Side-chain recognition between a minibinder and a bacterial AAA ATPase

The target, an AAA ATPase from the Terrabacteria group (possibly a single domain of it): MIISEVSQGQKAPYSVSGTVLTVGTVAIDLQERQQSVQNVVNVCLDNQLQTMAEGLGAWYVATIVIPPRQRQLTPTGELDEDENEIMTEIGLPLDTNRVELRLWGLPQAYNQESIPEESNEEVSE

The starting binder, 80 residues long: DDDDDDDDDFEELIEQLLQYIKEFFEKLKELGEDPEAVQAQFQELQAAVQSSYYRKDYKQLKEMKKNFENLLEEFVKELQ

Here is the predicted structure of the unmutated complex.
Amino acid sequence: MIISEVSQGQKAPYSVSGTVLTVGTVAIDLQERQQSVQNVVNVCLDNQLQTMAEGLGAWYVATIVIPPRQRQLTPTGELDEDENEIMTEIGLPLDTNRVELRLWGLPQAYNQESIPEESNEEVSE
Amino acid sequence: DDDDDDDDDFEELIEQLLQYIKEFFEKLKELGEDPEAVQAQFQELQAAVQSSYYRKDYKQLKEMKKNFENLLEEFVKELQ
């Protein structure tokens, strides 16, 4: 997997298991998303900068660039009317090494949300 | 093409949406977010809006505008 850091700051954690990429709390099956053309999937924070979800949102967390499906011409074993070999295209499995993951830095507000009310009340003295 | 003078309305929609996005990110800088991170986020979201406009995805653009408009109102309330 090709990793690019777009901006400074703490990045969301990510992991790959088989063809599934997990970014923060969002899991994306890269093979299911692969198309005949490049497919770009974004993970963003919501309006309150708290919840990650796939799609456009208030703050980019990750952009996943899934390359087009590779294809291979393969003989069918049959001949056409002119005795030329009949060929077919077979789609190849996703090579996750060709997937690019672009990471933005998380906002400061995201890092501070884990204990919202109780911390504020205790600090207020 | 009889949907309704989309081109004129959507030029104004885009200008308003980009203005709301700009104000949102300016508020984030006022709240202490890193200016370089904010700039990178703004540039990427601006590009996404322009791409959606080029593709005539007006429903998405209207939803984005409403979301950012509401978000700015929430930020104003929280700053009080």
């Amino acid at each position: 997997m090709i990793i690019s850091e777009v901006s400074q700051g703490q990045k969301a954690p990510y992991s790959v298991s088989g063809t599934v990429l997990t970014v923060g709390t969002v899991a994306i099956d890269l093979q299911e998303r692969q198309q005949s053309v490049q497919n770009v999937v974004n993970v963003c924070l919501d309006n309150q900068l708290q919840t990650m979800a796939e799609g456009l949102g208030a703050w980019y967390v990750a952009t996943i660039v899934i390359p087009p499906r590779q294809r291979q011409l393969t003989p069918t074993g049959e001949l056409d009317e002119d005795e030329n070999e009949i060929m077919t295209e077979i789609g190849l499995p996703l090579d996750t090494n060709r997937v690019e993951l672009r990471l933005w830095g998380l906002p400061q507000a995201y890092n501070q949300e884990s204990i919202p009310e109780e911390s504020n009340e205790e600090v207020s003295e | 093409d009889d949907d309704d003078d989309d081109d004129d309305d959507f030029e104004e929609l885009i200008e308003q949406l980009l203005q709301y996005i700009k104000e949102f990110f300016e508020k984030l800088k006022e709240l202490g977010e890193d200016p370089e991170a904010v700039q990178a986020q703004f540039q990427e979201l601006q590009a996404a809006v322009q791409s959606s406009y080029y593709r005539k995805d007006y429903k998405q653009l209207k939803e984005m505008k409403k979301n950012f408009e509401n978000l700015l109102e929430e930020f104003v309330k929280e700053l009080q």

The site centered on target strand residues A58, W59, Y60 and W104, bordered by loops carrying N47, L49, L56 and P107 to A109. From the binder's first helix, F24 lay against target A58, F25 against W59, and L28 against L49 and W59. Binder E33, in a loop, met target P107 to A109. The second helix ran across the target's aromatic side chains, and L71 of the third helix touched target N47.

All structures and shifts in binding described here came from computation, and none was checked by experiment. Each step altered the best design so far, called the parent sequence, and was compared with it.

Step 1. Q41Y with A48M was strongly disfavored by the calculation. In the second helix, binder Q41 had rested against target W59, Y60 and W104 while hydrogen bonding to the Y60 backbone, and binder A48 had touched target L56. The variant could not be placed reliably. Both replacements were larger, so crowding was a possible cause.

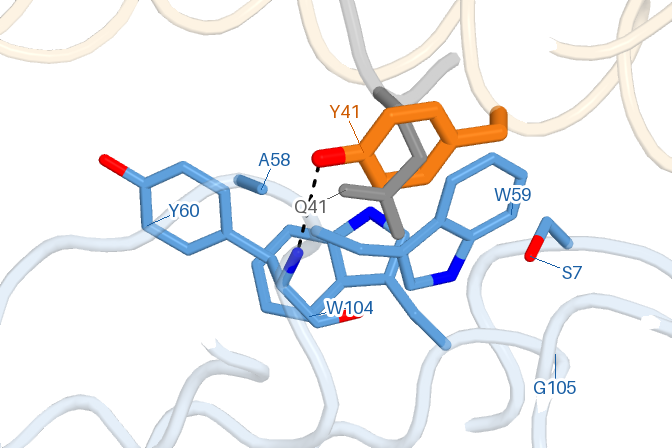
Q41Y near target W59, Y60 and W104, with the old side chain in gray, the new one in orange and target residues in blue. Each close-up shows one of several predicted models, with close polar atoms joined by dashes; the description keeps to bonds found in a majority of the models.

Step 2. With Q41V and E44T, predicted affinity decreased sharply. Binder E44, about a helical turn beyond Q41, had lain against target Y60 and W104. No dependable model of the complex emerged. Short, β-branched side chains may have failed to reach the rings, and valine had no amide to bond with the target backbone.

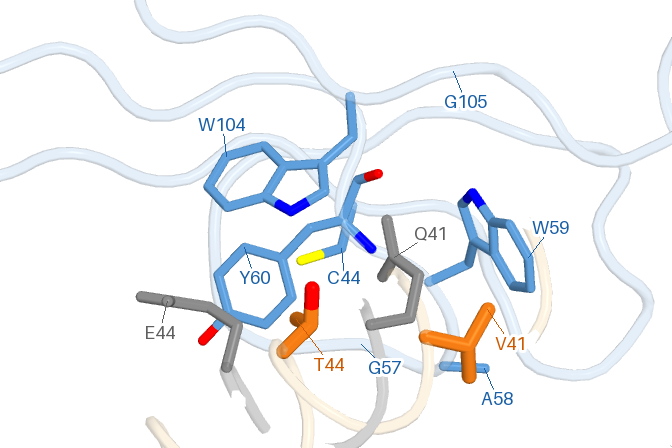
Q41V and E44T, laid onto the parent's pose, near target W59, Y60 and W104.

Step 3. D4G, A37Q and L71I together strengthened the modelled interaction. Binder A37 had touched only target W59. Glutamine kept that contact, lay against target Q8 and hydrogen bonded to the backbone of Q8, G105 and L106, its length and amide apparently suiting these loops. In the third helix, I71 added target A58 to its contact with N47, and binder N67 gained a hydrogen bond to N47. Position 4 made no lasting contact. All three changes entered the parent sequence.

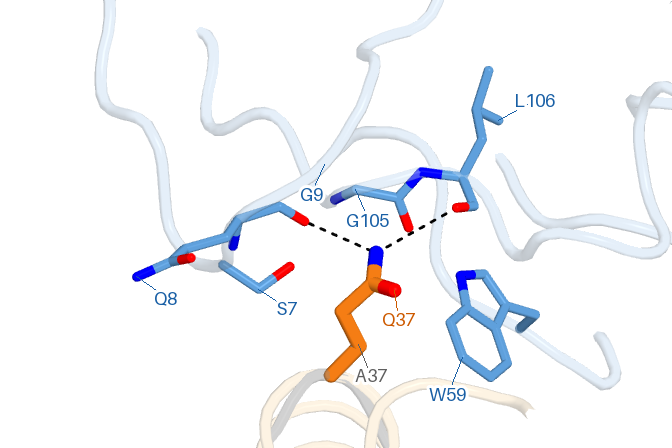
A37Q with target Q8, W59, G105 and L106.

Step 4. The variant carrying A48D and E74D was predicted to bind far more weakly. Binder A48 had only grazed target Y60, and E74, in the third helix, had no persistent contact, yet no reliable pose was found. Lost contacts could hardly explain this, although a carboxylate near the Y60 ring may have been costly to desolvate.

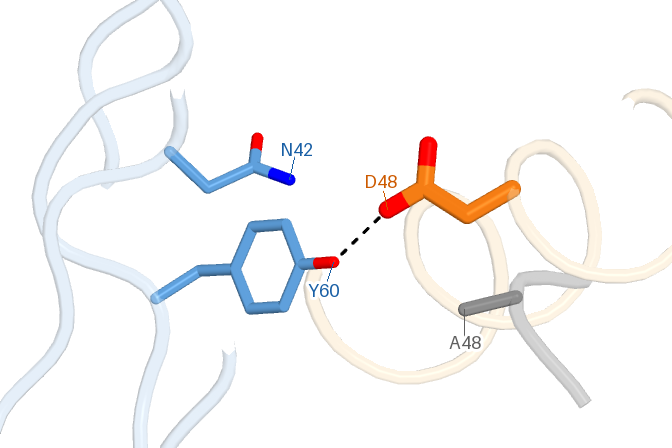
A48D beside target N42 and Y60.

Step 5. F24Y with N70L was favored by the calculation. Binder Y24 lay on target A58 as phenylalanine had, while L70 gave up the asparagine's faint contact with target N47. Elsewhere, binder A48 settled against target L56. These small differences did not clearly explain the gain. Both changes were carried forward.

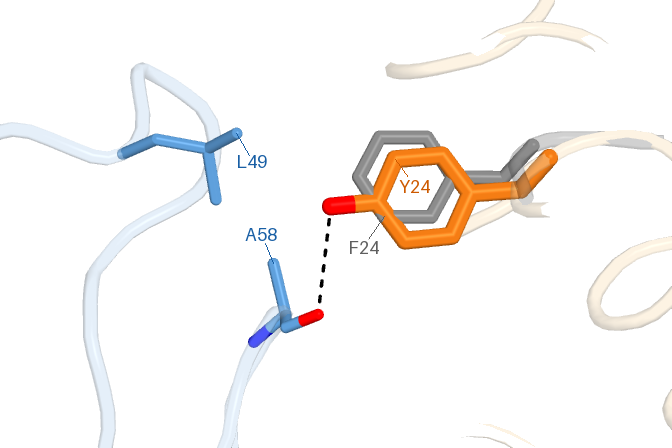
F24Y beside target L49 and A58.

Step 6. After F25K, Q37M and N67V, the modelled interaction became much weaker, and its geometry was uncertain. Binder F25 had lain against target W59, Q37 had bonded to the backbone of target Q8 and L106, and N67 had brushed target N47. Lysine put a charge in place of a ring, and methionine could not reproduce the amide's hydrogen bonds. Either might have been damaging.

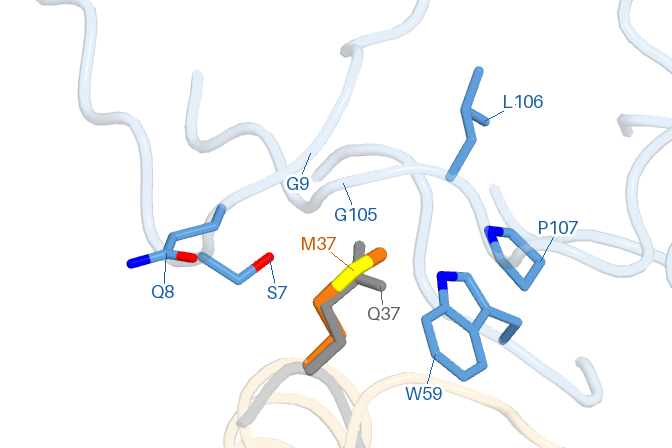
Q37M near target Q8, W59, G105 and L106.

Step 7. Predicted affinity fell steeply with L45R and A48D. In the second helix, binder R45 lay against target Y60 as leucine had. D48 exchanged the alanine's contact with target L56 for a hydrogen bond to Y60, which evidently did not rescue the pair. As in step 4, A48D accompanied a large loss, suggesting that aspartate fitted this edge poorly.

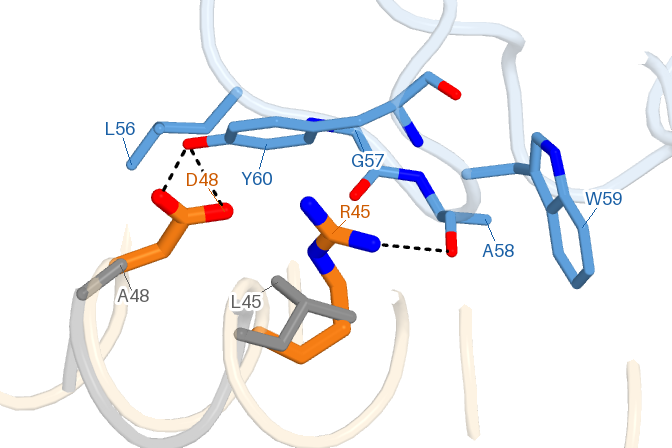
L45R and A48D with target L56, G57 and Y60.

Step 8. Q41N combined with L45R was heavily disfavored by the calculation. Binder N41 kept the glutamine's contacts with target W59 and Y60, including the backbone hydrogen bond. R45 stayed on Y60 and added bonds to the backbone of target G57 and A58. Binder E36 gained a bond to target Q8 and I71 touched A58, but binder A48 and Q60 both left target L56. The shorter amide may have strained the fit, though the contacts gave no clear explanation.

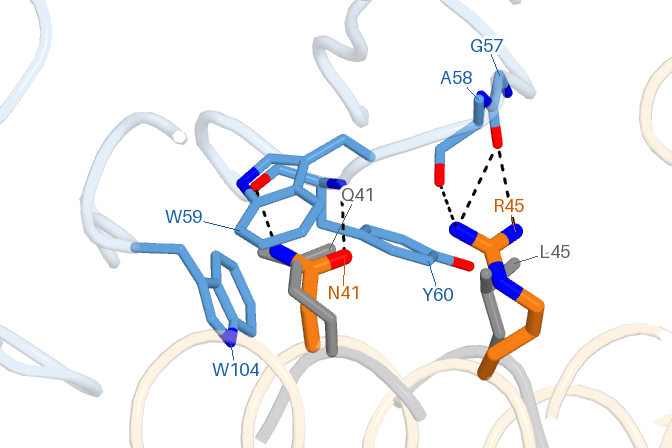
Q41N and L45R with target G57, A58, W59 and Y60.

Step 9. F25Y and E33Y left predicted affinity essentially unchanged. Binder Y25 traded the contact with target W59 for a hydrogen bond to the A58 backbone. Binder E33 had touched target P107 and Q108 and bonded to the backbone of Q108 and A109, whereas tyrosine lay against L49, P107 and A109 without those bonds. Gains and losses may have balanced, and the parent sequence was retained.

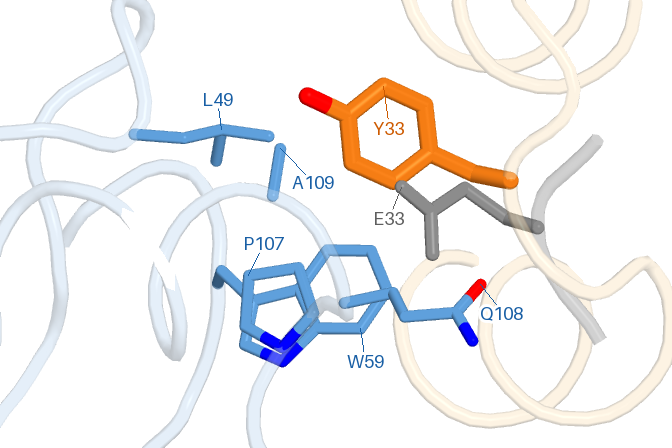
E33Y with target L49, P107, Q108 and A109.

Step 10. With G4D, Q37A and L61A, the binder was predicted to bind more weakly. Binder positions 4 and 61 had no lasting target contact before or after. Alanine at 37 still touched target W59 but lost the contact with Q8 and the bonds to the Q8 and L106 backbone. This mirrored step 3 and pointed to the glutamine, although an effect of L61A on the fold could not be excluded.

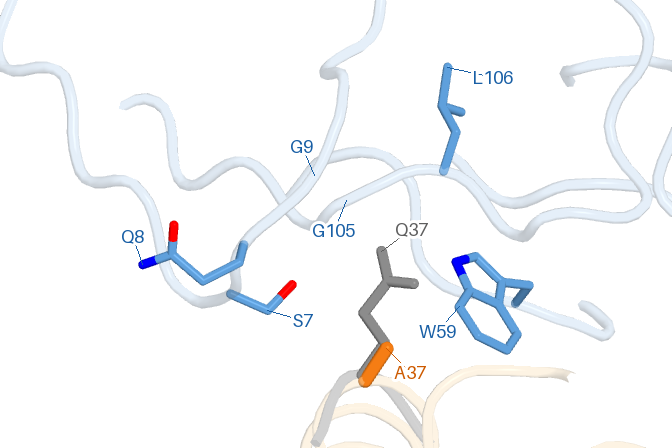
Q37A with target Q8, W59, G105 and L106.

Step 11. E33L with Q41F produced a large decrease in predicted affinity and no trustworthy pose. Neither new side chain could form the earlier hydrogen bonds, from binder E33 to the backbone of target Q108 and A109 or from binder Q41 to that of target Y60. Since step 9 had tolerated losing the former, the ring at 41 was the likelier cause.

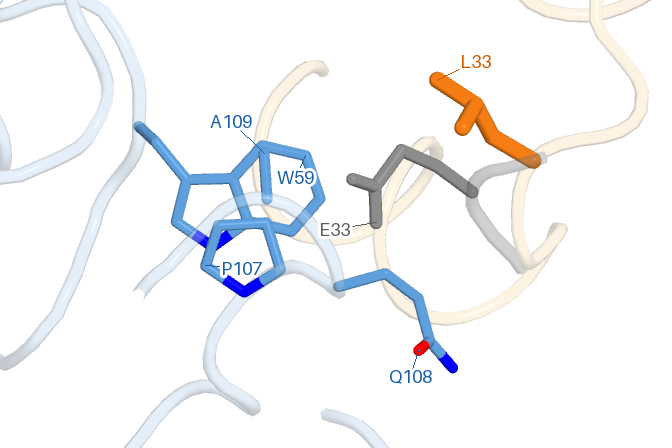
E33L, laid onto the parent's pose, near target P107, Q108 and A109.

Step 12. The variant with L45R and E63R was predicted to bind more tightly. Binder R45 kept the leucine's contact with target Y60 and hydrogen bonded to the backbone of L56 and G57, as suits a long chain ending in a donor group. R63, in the third helix, just reached target L56, where glutamate had made no steady contact. Binder D34 gained a bond to target Q8, and N67 met L56 and bonded to the G57 backbone, while binder A48 and Q60 left L56. The losses in steps 7 and 8 thus probably reflected the changes accompanying L45R. This variant became the parent sequence.

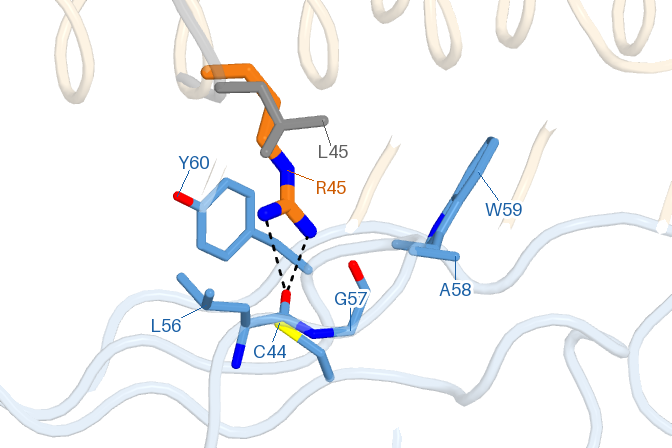
L45R with target L56, G57 and Y60.

Step 13. Q41L and R45M weakened the modelled interaction greatly, leaving no convincing placement. Both replacements could in principle lie against aromatic rings. Neither, however, could replace the bonds from binder Q41 to the backbone of target Y60 or from binder R45 to that of target L56 and G57, which suggested that nonpolar contact alone was insufficient.

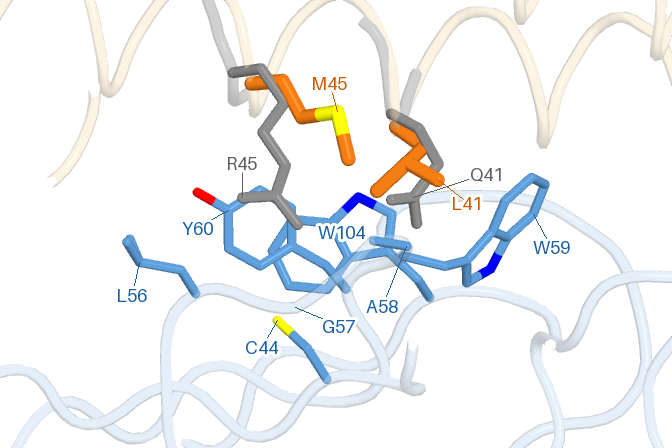
R45M and Q41L, laid onto the parent's pose, near target L56, G57, W59 and Y60.

Step 14. The calculation strongly disfavored E44L, R45L and F68Y together. Binder L44 still lay against target Y60 and W104, and L45 against Y60, but the arginine's backbone bonds were gone. Binder Y68, like phenylalanine, only skimmed target G57 and A58. Binder A48 regained target L56, while D34 lost its bond to target Q8, Q37 its nonpolar contact with Q8, and Q41 its contact with W104. The damage appeared to spread along the second helix.

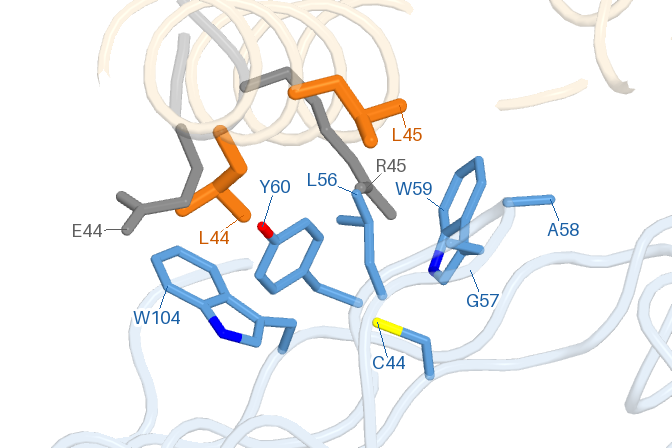
R45L and E44L with target L56, G57, Y60 and W104.

Step 15. With D1N, E44G and E74D, predicted affinity dropped markedly. Binder position 1 stayed clear of the target, and D74 kept the contact and hydrogen bond that glutamate now made with target N47. G44 hardly reached target Y60 and W104. Binder D34 and Q37 loosened from target Q8, and R45 lost its bond to L56. Glycine plausibly both uncovered the rings and destabilized the helix.

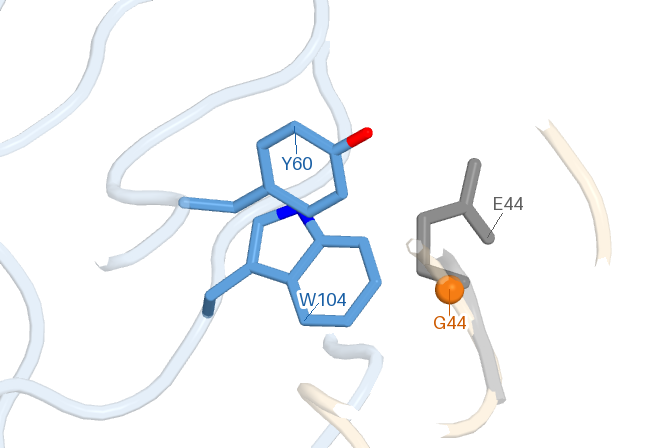
E44G beside target Y60 and W104.

Step 16. The F25D and F68S variant was predicted to bind much more weakly and had no well-defined pose. Binder F25 had rested on target W59, while F68 had lain at the fringe of target G57 and A58. Replacing both rings with small polar groups probably removed cover from W59 and may also have weakened the binder's own core.

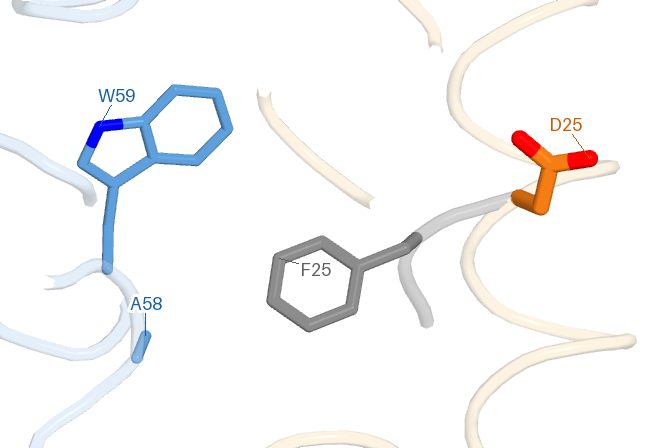
F25D, laid onto the parent's pose, near target A58 and W59.

Step 17. E33F, R45K and E74K made the modelled interaction far weaker. Binder F33 lay against target L49, W59 and P107 but lacked the glutamate's backbone bonds. K45 kept target Y60 and the bond to G57, but lost the bond to L56. K74 left target N47 and only brushed Q48, and binder N67 lost its bond to G57. The added nonpolar contact apparently could not offset these losses.

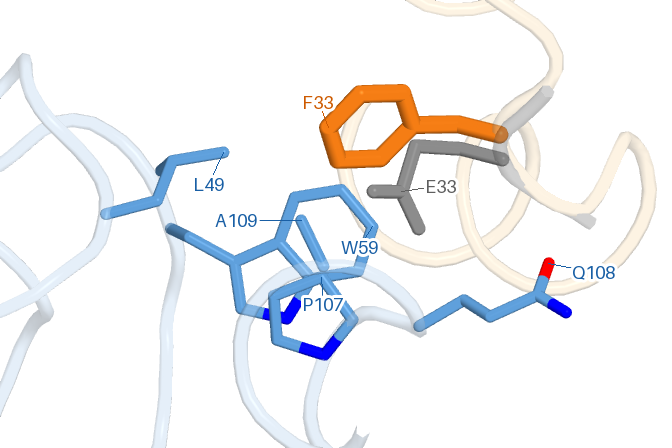
E33F with target L49, W59, P107 and Q108.

Step 18. Q50E with E78M made no appreciable difference to predicted affinity. Binder position 50 had no steady contact with either side chain, and M78 lost only the glutamate's marginal contact with target Q48. Both positions seemed peripheral, and the parent sequence stayed as it was.

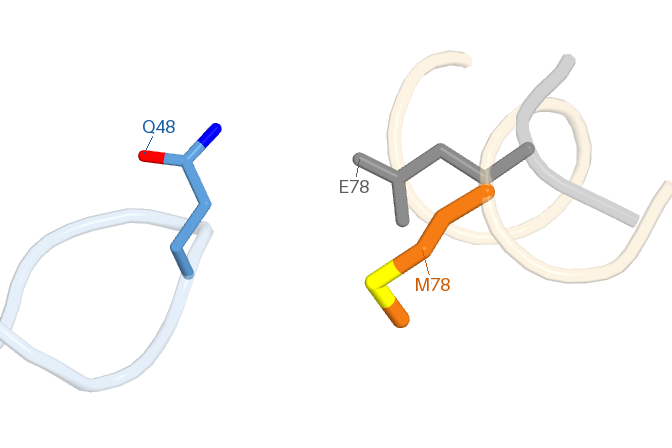
E78M near target Q48.

Step 19. E30N, D34S and N67Y were sharply disfavored by the calculation. Binder position 30 made no lasting contact in either form. S34 lost the aspartate's bond to target Q8, and Y67 kept neither the asparagine's contact with target L56 nor its bond to the G57 backbone. The binder shifted, R45 losing its bond to target L56 and I71 its contact with A58. Tyrosine may have been too bulky for the place that the small amide had filled.

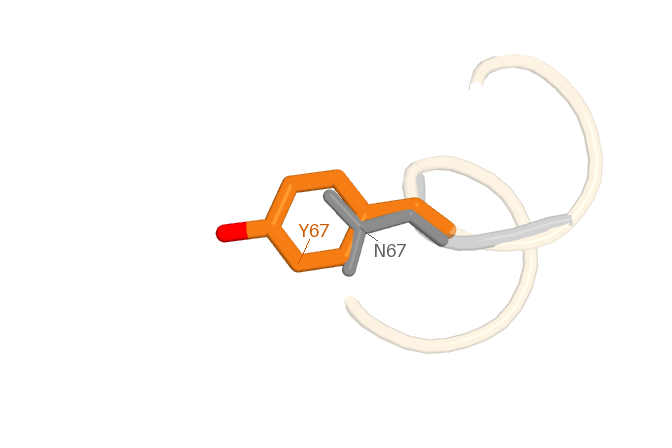
N67Y, with the old binder laid onto the new pose and no target residue close enough to be drawn.

The best design overall came from step 12 and carried D4G, F24Y, A37Q, L45R, E63R, N70L and L71I. It had a confidently modelled interface and was predicted to bind far more tightly than the starting binder.

Its sequence: DDDGDDDDDFEELIEQLLQYIKEYFEKLKELGEDPEQVQAQFQERQAAVQSSYYRKDYKQLKRMKKNFELILEEFVKELQ

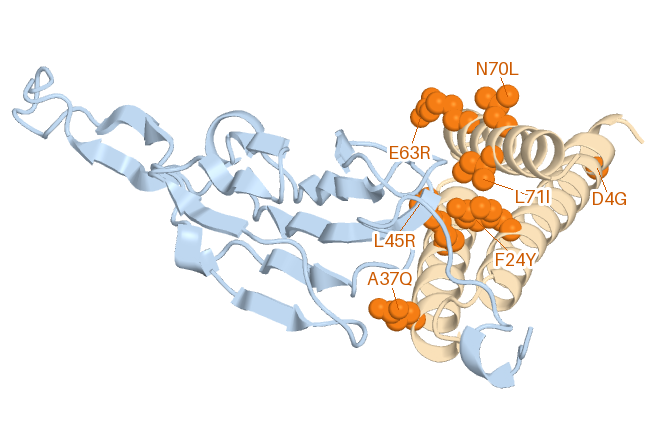
The final complex, with the target in pale blue, the binder in pale orange and side chains that differ from the start as orange spheres.

Against this target, the predictions favored covering W59, Y60 and W104 while hydrogen bonding to the nearby backbone. Binder F25, L28 and V38 provided nonpolar cover for target W59, and Y24 and I71 lay on target A58. The second helix was best served by long side chains with polar ends: glutamine at 37 for the backbone of target Q8 and L106, glutamine at 41 for that of Y60, glutamate at 44 across Y60 and W104, and arginine at 45 for the backbone of L56 and G57. At the margins, binder D34, N67 and E74 bonded to target Q8, G57 and N47, respectively. Binder E33 bonded to the backbone of target Q108 and A109, though tyrosine was tolerated there alongside F25Y.

The predictions disfavored every variant that replaced binder Q41 or E44, put aspartate at 48 or a charge at 25, exchanged Q37 or R45 for a nonpolar residue, or replaced N67. Because the changes always came in groups, these preferences were inferences, best supported where a pattern recurred, as at position 41.